Mutating a nanobody against a sulfur carrier protein

The target is the molybdopterin synthase sulfur carrier subunit from Candidatus Marsarchaeota group 2: MKVTVRYFARLREMLGKSSDEFELEDSSTIMDLLNLLSTRYPNLKSAVFENDGKTLKKIYQVLVSGQHVSEPNRKLHDGDIVAILPPVAGG

The starting binder is a 116-residue nanobody: QVQLQESGGGLVQAGGSLRLSCAASGNTSSINSVGWYRQAPGKEREFVAGILSRNTYYADSVKGRFTISRDNAKNTVYLQMNSLKPEDTAVYYCAANVSGSPELYWGQGTQVTVSS

Predicted structure:
Amino acid sequence: MKVTVRYFARLREMLGKSSDEFELEDSSTIMDLLNLLSTRYPNLKSAVFENDGKTLKKIYQVLVSGQHVSEPNRKLHDGDIVAILPPVAGG
Amino acid sequence: QVQLQESGGGLVQAGGSLRLSCAASGNTSSINSVGWYRQAPGKEREFVAGILSRNTYYADSVKGRFTISRDNAKNTVYLQMNSLKPEDTAVYYCAANVSGSPELYWGQGTQVTVSS
Repeated sequence: MKVTVRYFARLREMLGKSSDEFELEDSSTIMDLLNLLSTRYPNLKSAVFENDGKTLKKIYQVLVSGQHVSEPNRKLHDGDIVAILPPVAGG
Repeated sequence: QVQLQESGGGLVQAGGSLRLSCAASGNTSSINSVGWYRQAPGKEREFVAGILSRNTYYADSVKGRFTISRDNAKNTVYLQMNSLKPEDTAVYYCAANVSGSPELYWGQGTQVTVSS
């Protein structure tokens, strides 16, 4: 399945790009995607996860096709757009 | 703790091939994904390829020339490098994304030198 990841604000600036496409196996979850991104972009792991390496920092939001995701084990589907939203910048 | 050891580096002529190995030891069940990176002298370390289960991802500069794979029975990840160019000359590192850590675990590196 194909999944698009979109990066905004500081994450977009840190990574030097606004999006990526990934070909994932059909049973892949949001956490699988985040783990793959952590090896693709090592600085993303420390920026997005708490020190336990499993829990997203409370200031980040993950949206899948416009919906907030509270459970990292939620499965992804073909065509999903995963947005990683860092802290909202003031003004 | 996870320990990573790279091997398989060396000197090769342009157009040649090498296969790198990244052997993992210690708490290997905690490894979620593994990546290969490289650092040429005076340059920043850059991503080359990554693997999570059967999911693979490559830097644009190596797509079609390099293949990452894994042998779970040996706790080893491989990087098959074909059609090597002098620009591929670097120290190659593997790194593991491990549960319970905010940072990656890095190997010590293996030198790859591609002569023209």

The site spans the target's helical residues Asp32, Asn35, Leu36, Thr39, Arg40, Pro42, Lys45 and Ser46, flanked by the stretch Phe22 to Glu25 and a loop carrying Asn51 and Asp52. The binder's CDR2 lies toward target Glu25, and its CDR3 toward target Lys45 and that loop.

Numbering is sequential along each chain and follows no antibody scheme, and residues belong to the binder unless assigned to the target. Each variant is made from, and compared with, the best design so far, called the template. All structures and binding effects here are computed, and only experiments could confirm them.

1. Leu104 in CDR3 rests against target Pro42. Does the Leu104→Glu variant gain or lose affinity for the target? Result: It loses predicted affinity. Glu104 lies against target Lys45 instead. Asn32, Ser33 and Asn97 give up contacts with target Asn35, although Asn97 gains hydrogen bonds to target Ser38 and Thr39. A nearby opposite charge apparently cannot replace nonpolar contact with the proline ring.

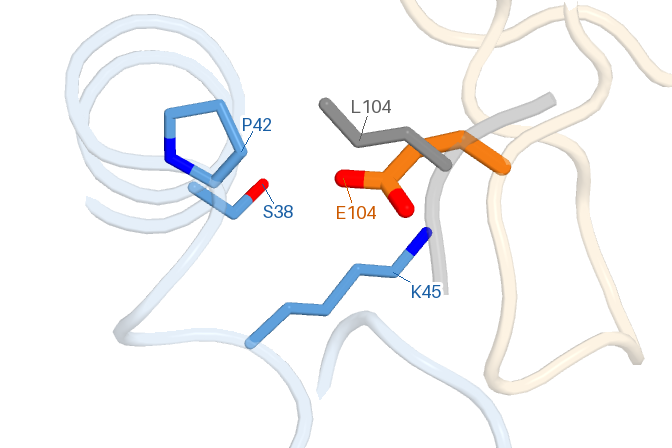
Leu104→Glu, with the old side chain in gray, the new one in orange, and target Ser38, Pro42 and Lys45 in blue. These views use one predicted model apiece and draw its polar contacts as dashes; only those that persist from model to model count as bonds in the text.

2. The template still has Leu104 on target Pro42. Tighter or looser binding after Leu104→Arg? Result: Far looser, by prediction. No reliable bound arrangement emerges, so there are no contacts to read. Repulsion from target Lys45 is plausible, and since both charges fare badly, this position probably prefers a hydrophobic side chain.

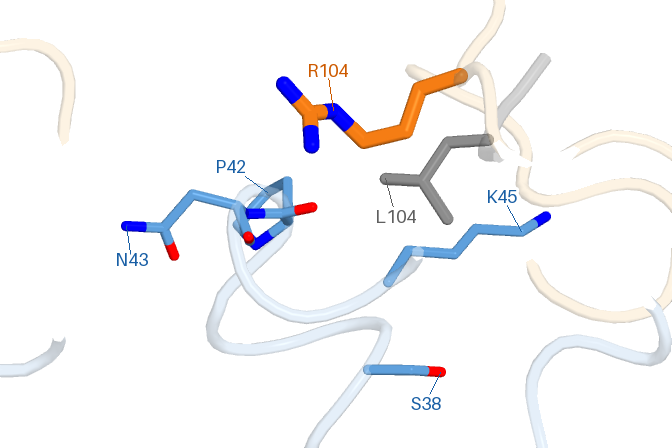
Leu104→Arg beside target Ser38, Pro42, Asn43 and Lys45.

3. Asn55 in CDR2 touches target Leu24 and Leu36 and hydrogen-bonds to target Ser28 and the Glu25 backbone. Asn97 in CDR3 hydrogen-bonds to target Asn35 and Lys45. Does the Asn55→Met + Asn97→Asp variant still hold onto the target as well as before? Result: No, it is predicted to hold on far less well. The binder cannot be placed with confidence. Both mutations remove an amide that can donate hydrogen bonds, which may matter, but neither can be singled out.

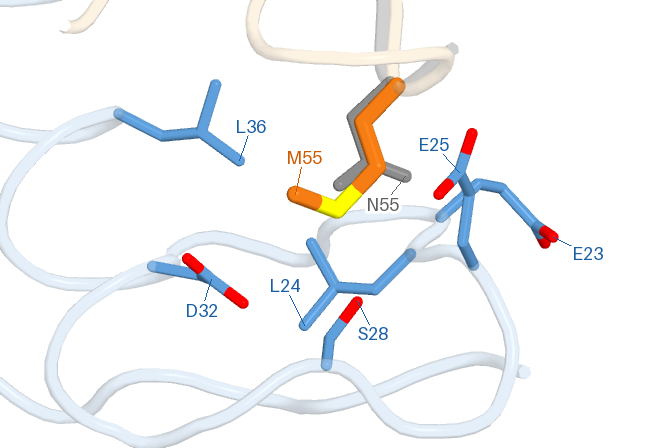
Asn55→Met among target Glu23, Leu24, Glu25, Ser28, Asp32 and Leu36.

4. Pro102 in CDR3 leans on target Asn51. Could you tell me whether the Pro102→Ala variant loses or gains affinity relative to the template? Result: It gains predicted affinity, and Ala102 is carried forward. Alanine keeps the contact and adds backbone-to-backbone hydrogen bonds with target Ser46 and Asn51, while Leu104 now also reaches target Lys45. Proline has no backbone NH and restricts the chain's shape, so replacing it probably lets the loop pair with the target backbone.

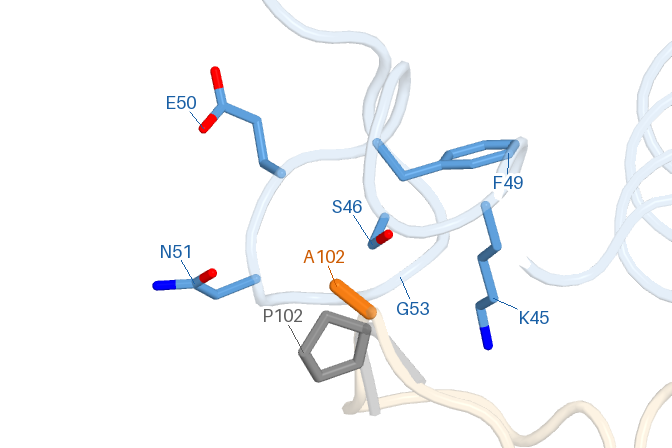
Pro102→Ala with target Lys45, Ser46, Phe49, Glu50, Asn51 and Gly53.

5. Leu52 in CDR2 sits against target Asp32, Asn35 and Leu36. Does Leu52→Gln improve binding, or is it a liability? Result: It improves predicted binding, and Gln52 joins the template. Glutamine keeps those contacts and adds a hydrogen bond to target Asp32. Elsewhere, Ser101 gains a backbone hydrogen bond with target Asn51, and Asn55 leaves target Leu36. This partly polar patch seems to suit a side chain that can both pack and hydrogen-bond.

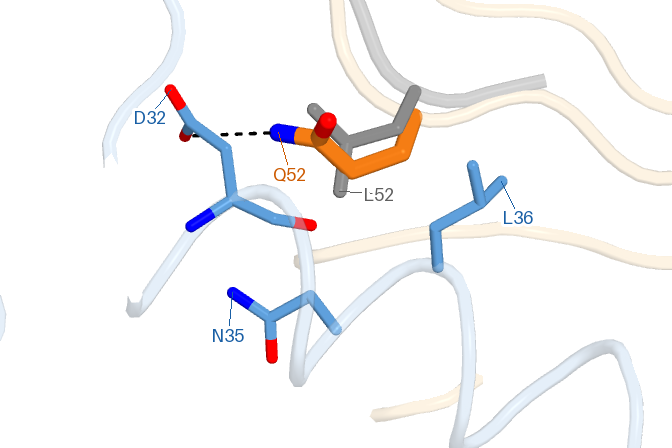
Leu52→Gln against target Asp32, Asn35 and Leu36.

6. Gly50 in CDR2 only grazes target Thr39. Would the Gly50→Ala variant bind more weakly than the template, or more strongly? Result: Probably neither; the predictions are roughly equal, and Gly50 stays. The new methyl group meets target Thr39, but Phe47 loses that residue, and Gln52 and Asn97 lose contacts with target Asn35. The gain and the losses may cancel.

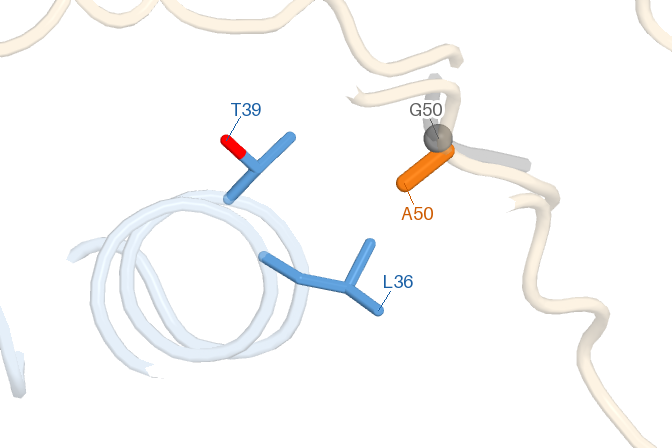
Gly50→Ala near target Leu36 and Thr39.

7. Gly100 in CDR3 shares a backbone hydrogen bond with target Asp52. Does the Gly100→Asp variant gain or lose affinity? Result: Neither; predicted affinity is essentially unchanged, and the template stands. The bond disappears, and Asp100 only brushes target Asn51 and Asp52. This suggests that the position contributes little.

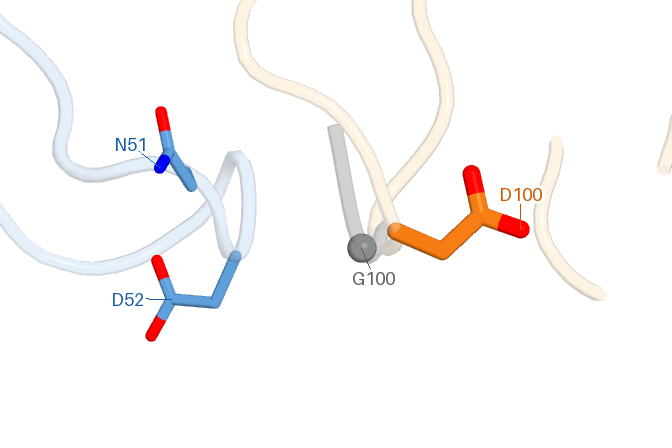
Gly100→Asp beside target Asn51 and Asp52.

8. Tyr57 in CDR2 lies across target Phe22, Leu36 and Arg40. Tighter or looser binding after Tyr57→Leu? Result: Neither, really, in the prediction, so Tyr57 stays. Leucine still reaches target Phe22 and Arg40, though not Leu36. Nonpolar bulk appears to be enough here, without an aromatic ring.

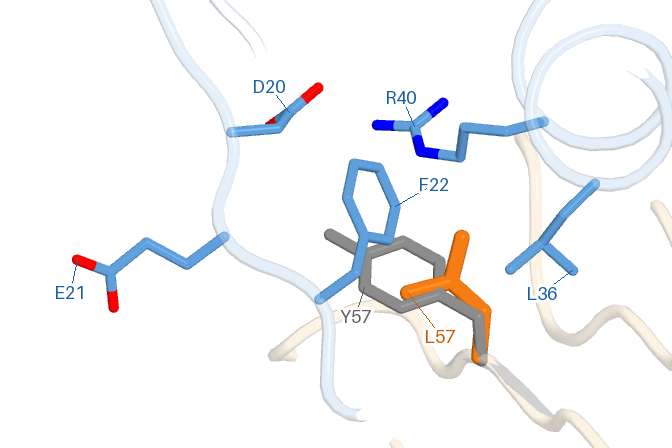
Tyr57→Leu with target Asp20, Glu21, Phe22, Leu36 and Arg40.

9. Asn55 touches target Leu24 and hydrogen-bonds to target Ser28 and the Glu25 backbone. Does the Asn55→Lys variant still hold on as well as before? Result: Yes, about as well by prediction, and the template is unchanged. Lysine gives up those bonds and lies along target Leu24 and Glu25, while the Arg54 backbone bonds to that glutamate. Gln52 trades its bond to the target Asp32 side chain for bonds to the target backbone at Asp32 and Leu36. Ser33 loses its bond to target Asn35, and Phe47 its contact with target Thr39. The exchange seems to come out even.

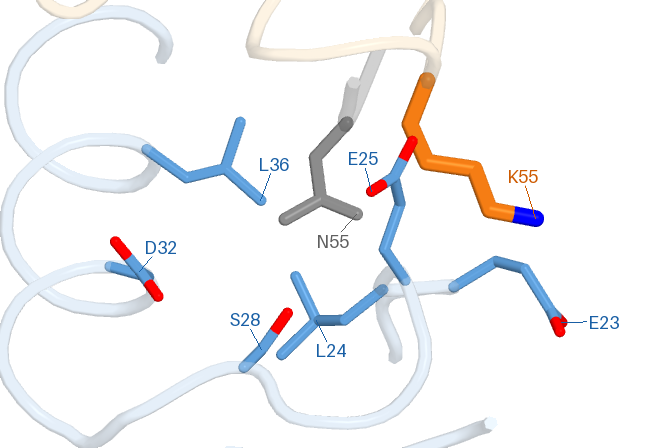
Asn55→Lys among target Glu23, Leu24, Glu25, Ser28, Asp32 and Leu36.

10. Glu103 in CDR3 scarcely reaches target Lys45 and Ser46. Can you say whether the Glu103→Gln variant loses or gains affinity relative to the template? Result: Neither gain nor loss is predicted, and Glu103 stays. Glutamine is just as peripheral, so the negative charge probably does little despite the nearby lysine.

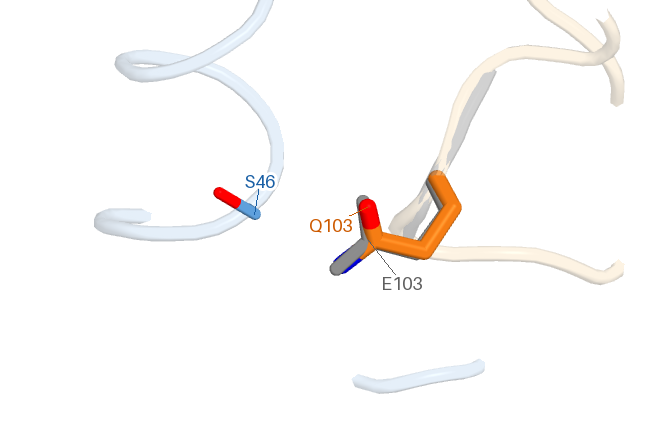
Glu103→Gln near target Ser46.

11. Ser33 in CDR1 hydrogen-bonds to the backbone of target Asn35. Does Ser33→His improve binding, or is it a liability? Result: It is a severe liability for predicted binding. No trustworthy complex is obtained, so contacts cannot explain the loss. Serine sits close to the target helix, where an imidazole ring may simply not fit.

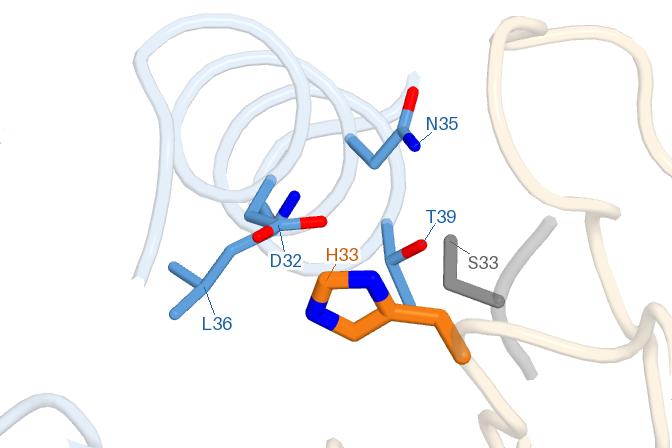
Ser33→His with target Asp32, Asn35, Leu36 and Thr39.

12. Ser101 in CDR3 uses its backbone to hydrogen-bond with target Lys45 and Asn51. Would the Ser101→Trp variant bind more weakly than the template, or more strongly? Result: More weakly, the prediction says, so Ser101 stays. The bond to target Lys45 survives, but the one to target Asn51 goes, and Gln52 slips off target Asn35. The large indole finds no packing partner and may disturb the loop.

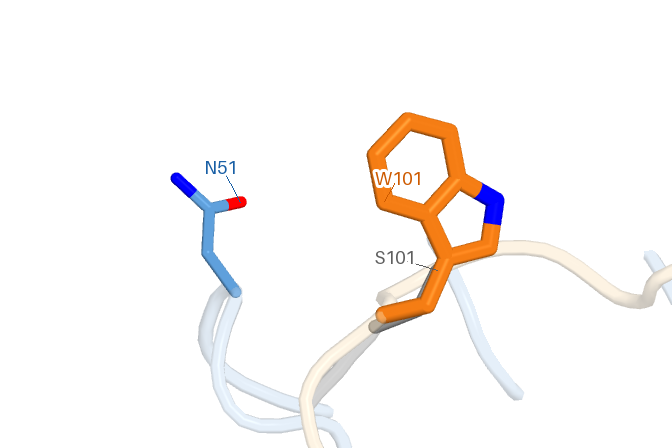
Ser101→Trp beside target Asn51.

13. Tyr57 still covers target Phe22, Leu36 and Arg40. Does the Tyr57→Ile variant gain or lose affinity for the target? Result: Neither; computed affinity is about the same, and Tyr57 is retained. Isoleucine keeps the same partners, though Gln52 loses contact with target Asn35. As with leucine, an aliphatic side chain seems an adequate substitute for the ring.

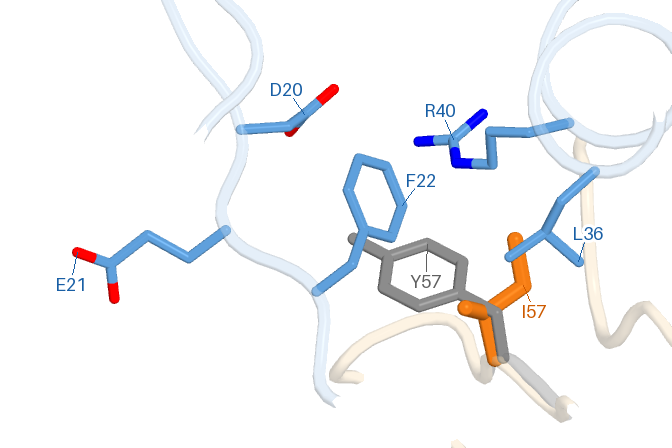
Tyr57→Ile with target Asp20, Glu21, Phe22, Leu36 and Arg40.

14. Asn55 remains against target Leu24, bonded to target Ser28 and the Glu25 backbone. Tighter or looser binding after Asn55→Asp? Result: Much looser, as modelled. Aspartate keeps the backbone bond but loses target Ser28 and brings its negative charge close to target Glu25. Asn97 gains a bond to target Thr39, and Ser33, Phe47 and Gln52 shift as they do with Lys55. Since the lysine variant tolerates those shifts and the loss of target Ser28, charge repulsion is the likeliest cause.

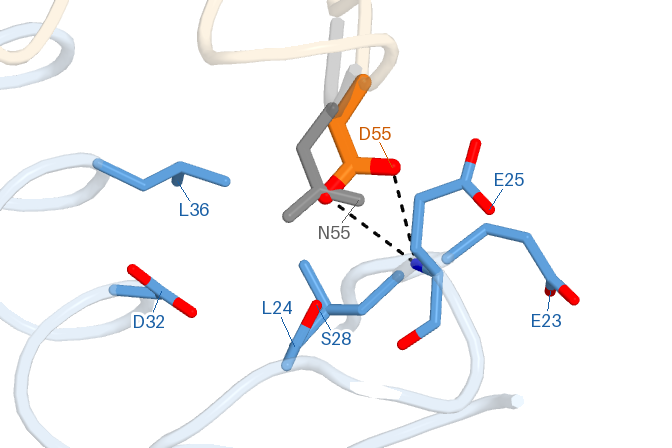
Asn55→Asp among target Glu23, Leu24, Glu25, Ser28, Asp32 and Leu36.

15. Ser33 bonds to the target Asn35 backbone, and Tyr57 rests on target Phe22, Leu36 and Arg40. Does the Ser33→Pro + Tyr57→Arg variant hold on as well as the template? Result: No, it is expected to hold on far less well, and its placement is too uncertain to interpret. Proline removes a hydroxyl and constrains the backbone, while arginine could repel target Arg40. Either or both may be responsible.

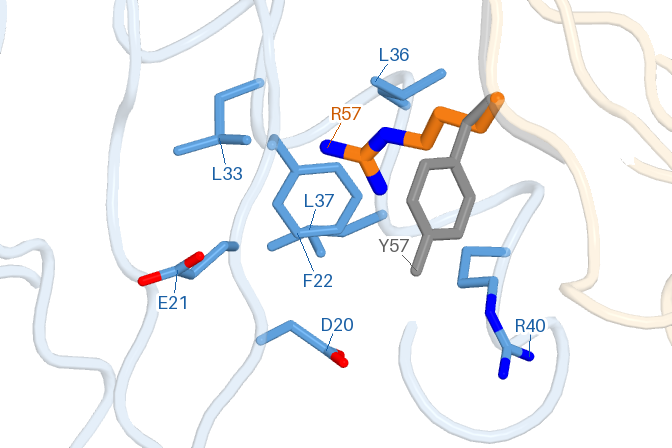
Tyr57→Arg, laid onto the template's pose, with target Asp20, Glu21, Phe22, Leu33, Leu36, Leu37 and Arg40.

16. Gly50 hardly meets target Thr39, while Asn55 engages target Leu24, Glu25 and Ser28. Could you tell me whether the Gly50→Leu + Asn55→Lys variant loses or gains affinity relative to the template? Result: It gains predicted affinity, and both mutations are kept. Leu50 nestles against target Leu36, Thr39 and Arg40, and Lys55 lies along target Leu24 and Glu25. Ser33 leaves target Asn35 for Thr39, and Phe47 and Gln52 rearrange as in variant 9. Because Lys55 alone is neutral, the gain probably comes from leucine filling space that glycine and alanine cannot. Leu50 is not tested alone, however, so it may depend on Lys55.

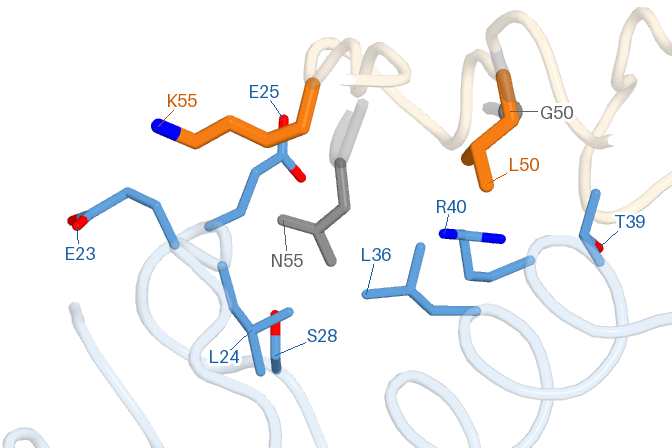
Gly50→Leu + Asn55→Lys with target Glu23, Leu24, Glu25, Ser28, Leu36, Thr39 and Arg40.

The best design carries Gly50→Leu + Leu52→Gln + Asn55→Lys + Pro102→Ala, has a confidently modelled interface, and is predicted to bind far better than the start: QVQLQESGGGLVQAGGSLRLSCAASGNTSSINSVGWYRQAPGKEREFVALIQSRKTYYADSVKGRFTISRDNAKNTVYLQMNSLKPEDTAVYYCAANVSGSAELYWGQGTQVTVSS

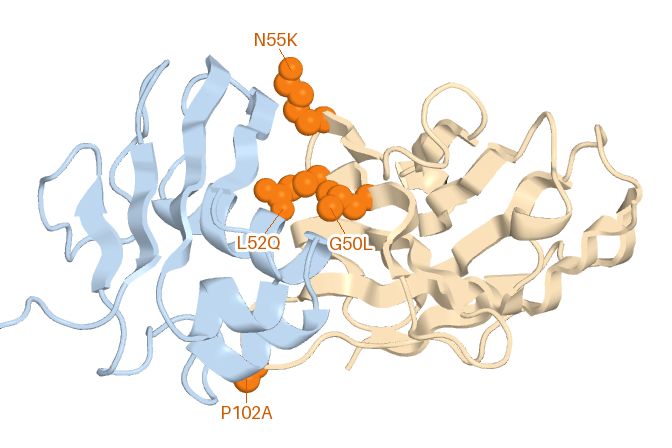
The final complex, with the target in pale blue, the binder in pale orange and the side chains that differ from the start as orange spheres.

What, then, does this target want from a binder? The predictions favor nonpolar cover over its helical surface. Leu50 lies on target Leu36, Thr39 and Arg40, with Phe47 also on that arginine, while Tyr37, Leu104 and Trp106 gather on target Pro42. Position 57 covers target Phe22 about equally well as tyrosine, leucine or isoleucine.

Around that packing, they favor hydrogen bonds. Gln52 bonds to the target's helical backbone, the small Ser33 to target Thr39, and Asn97 to target Asn35, Thr39 and Lys45. The CDR3 backbone engages target Lys45 and, with alanine at 102, target Ser46. Target Glu25 takes a hydrogen bond from Ser53 and a salt bridge from Arg54, and accepts asparagine or lysine at binder position 55. Positions 100 and 103 seem to matter little.

The predictions argue against aspartate at 55, either charge at 104, histidine at 33 and tryptophan at 101. They also disfavor Asn55→Met + Asn97→Asp and Ser33→Pro + Tyr57→Arg, which can be judged only as pairs.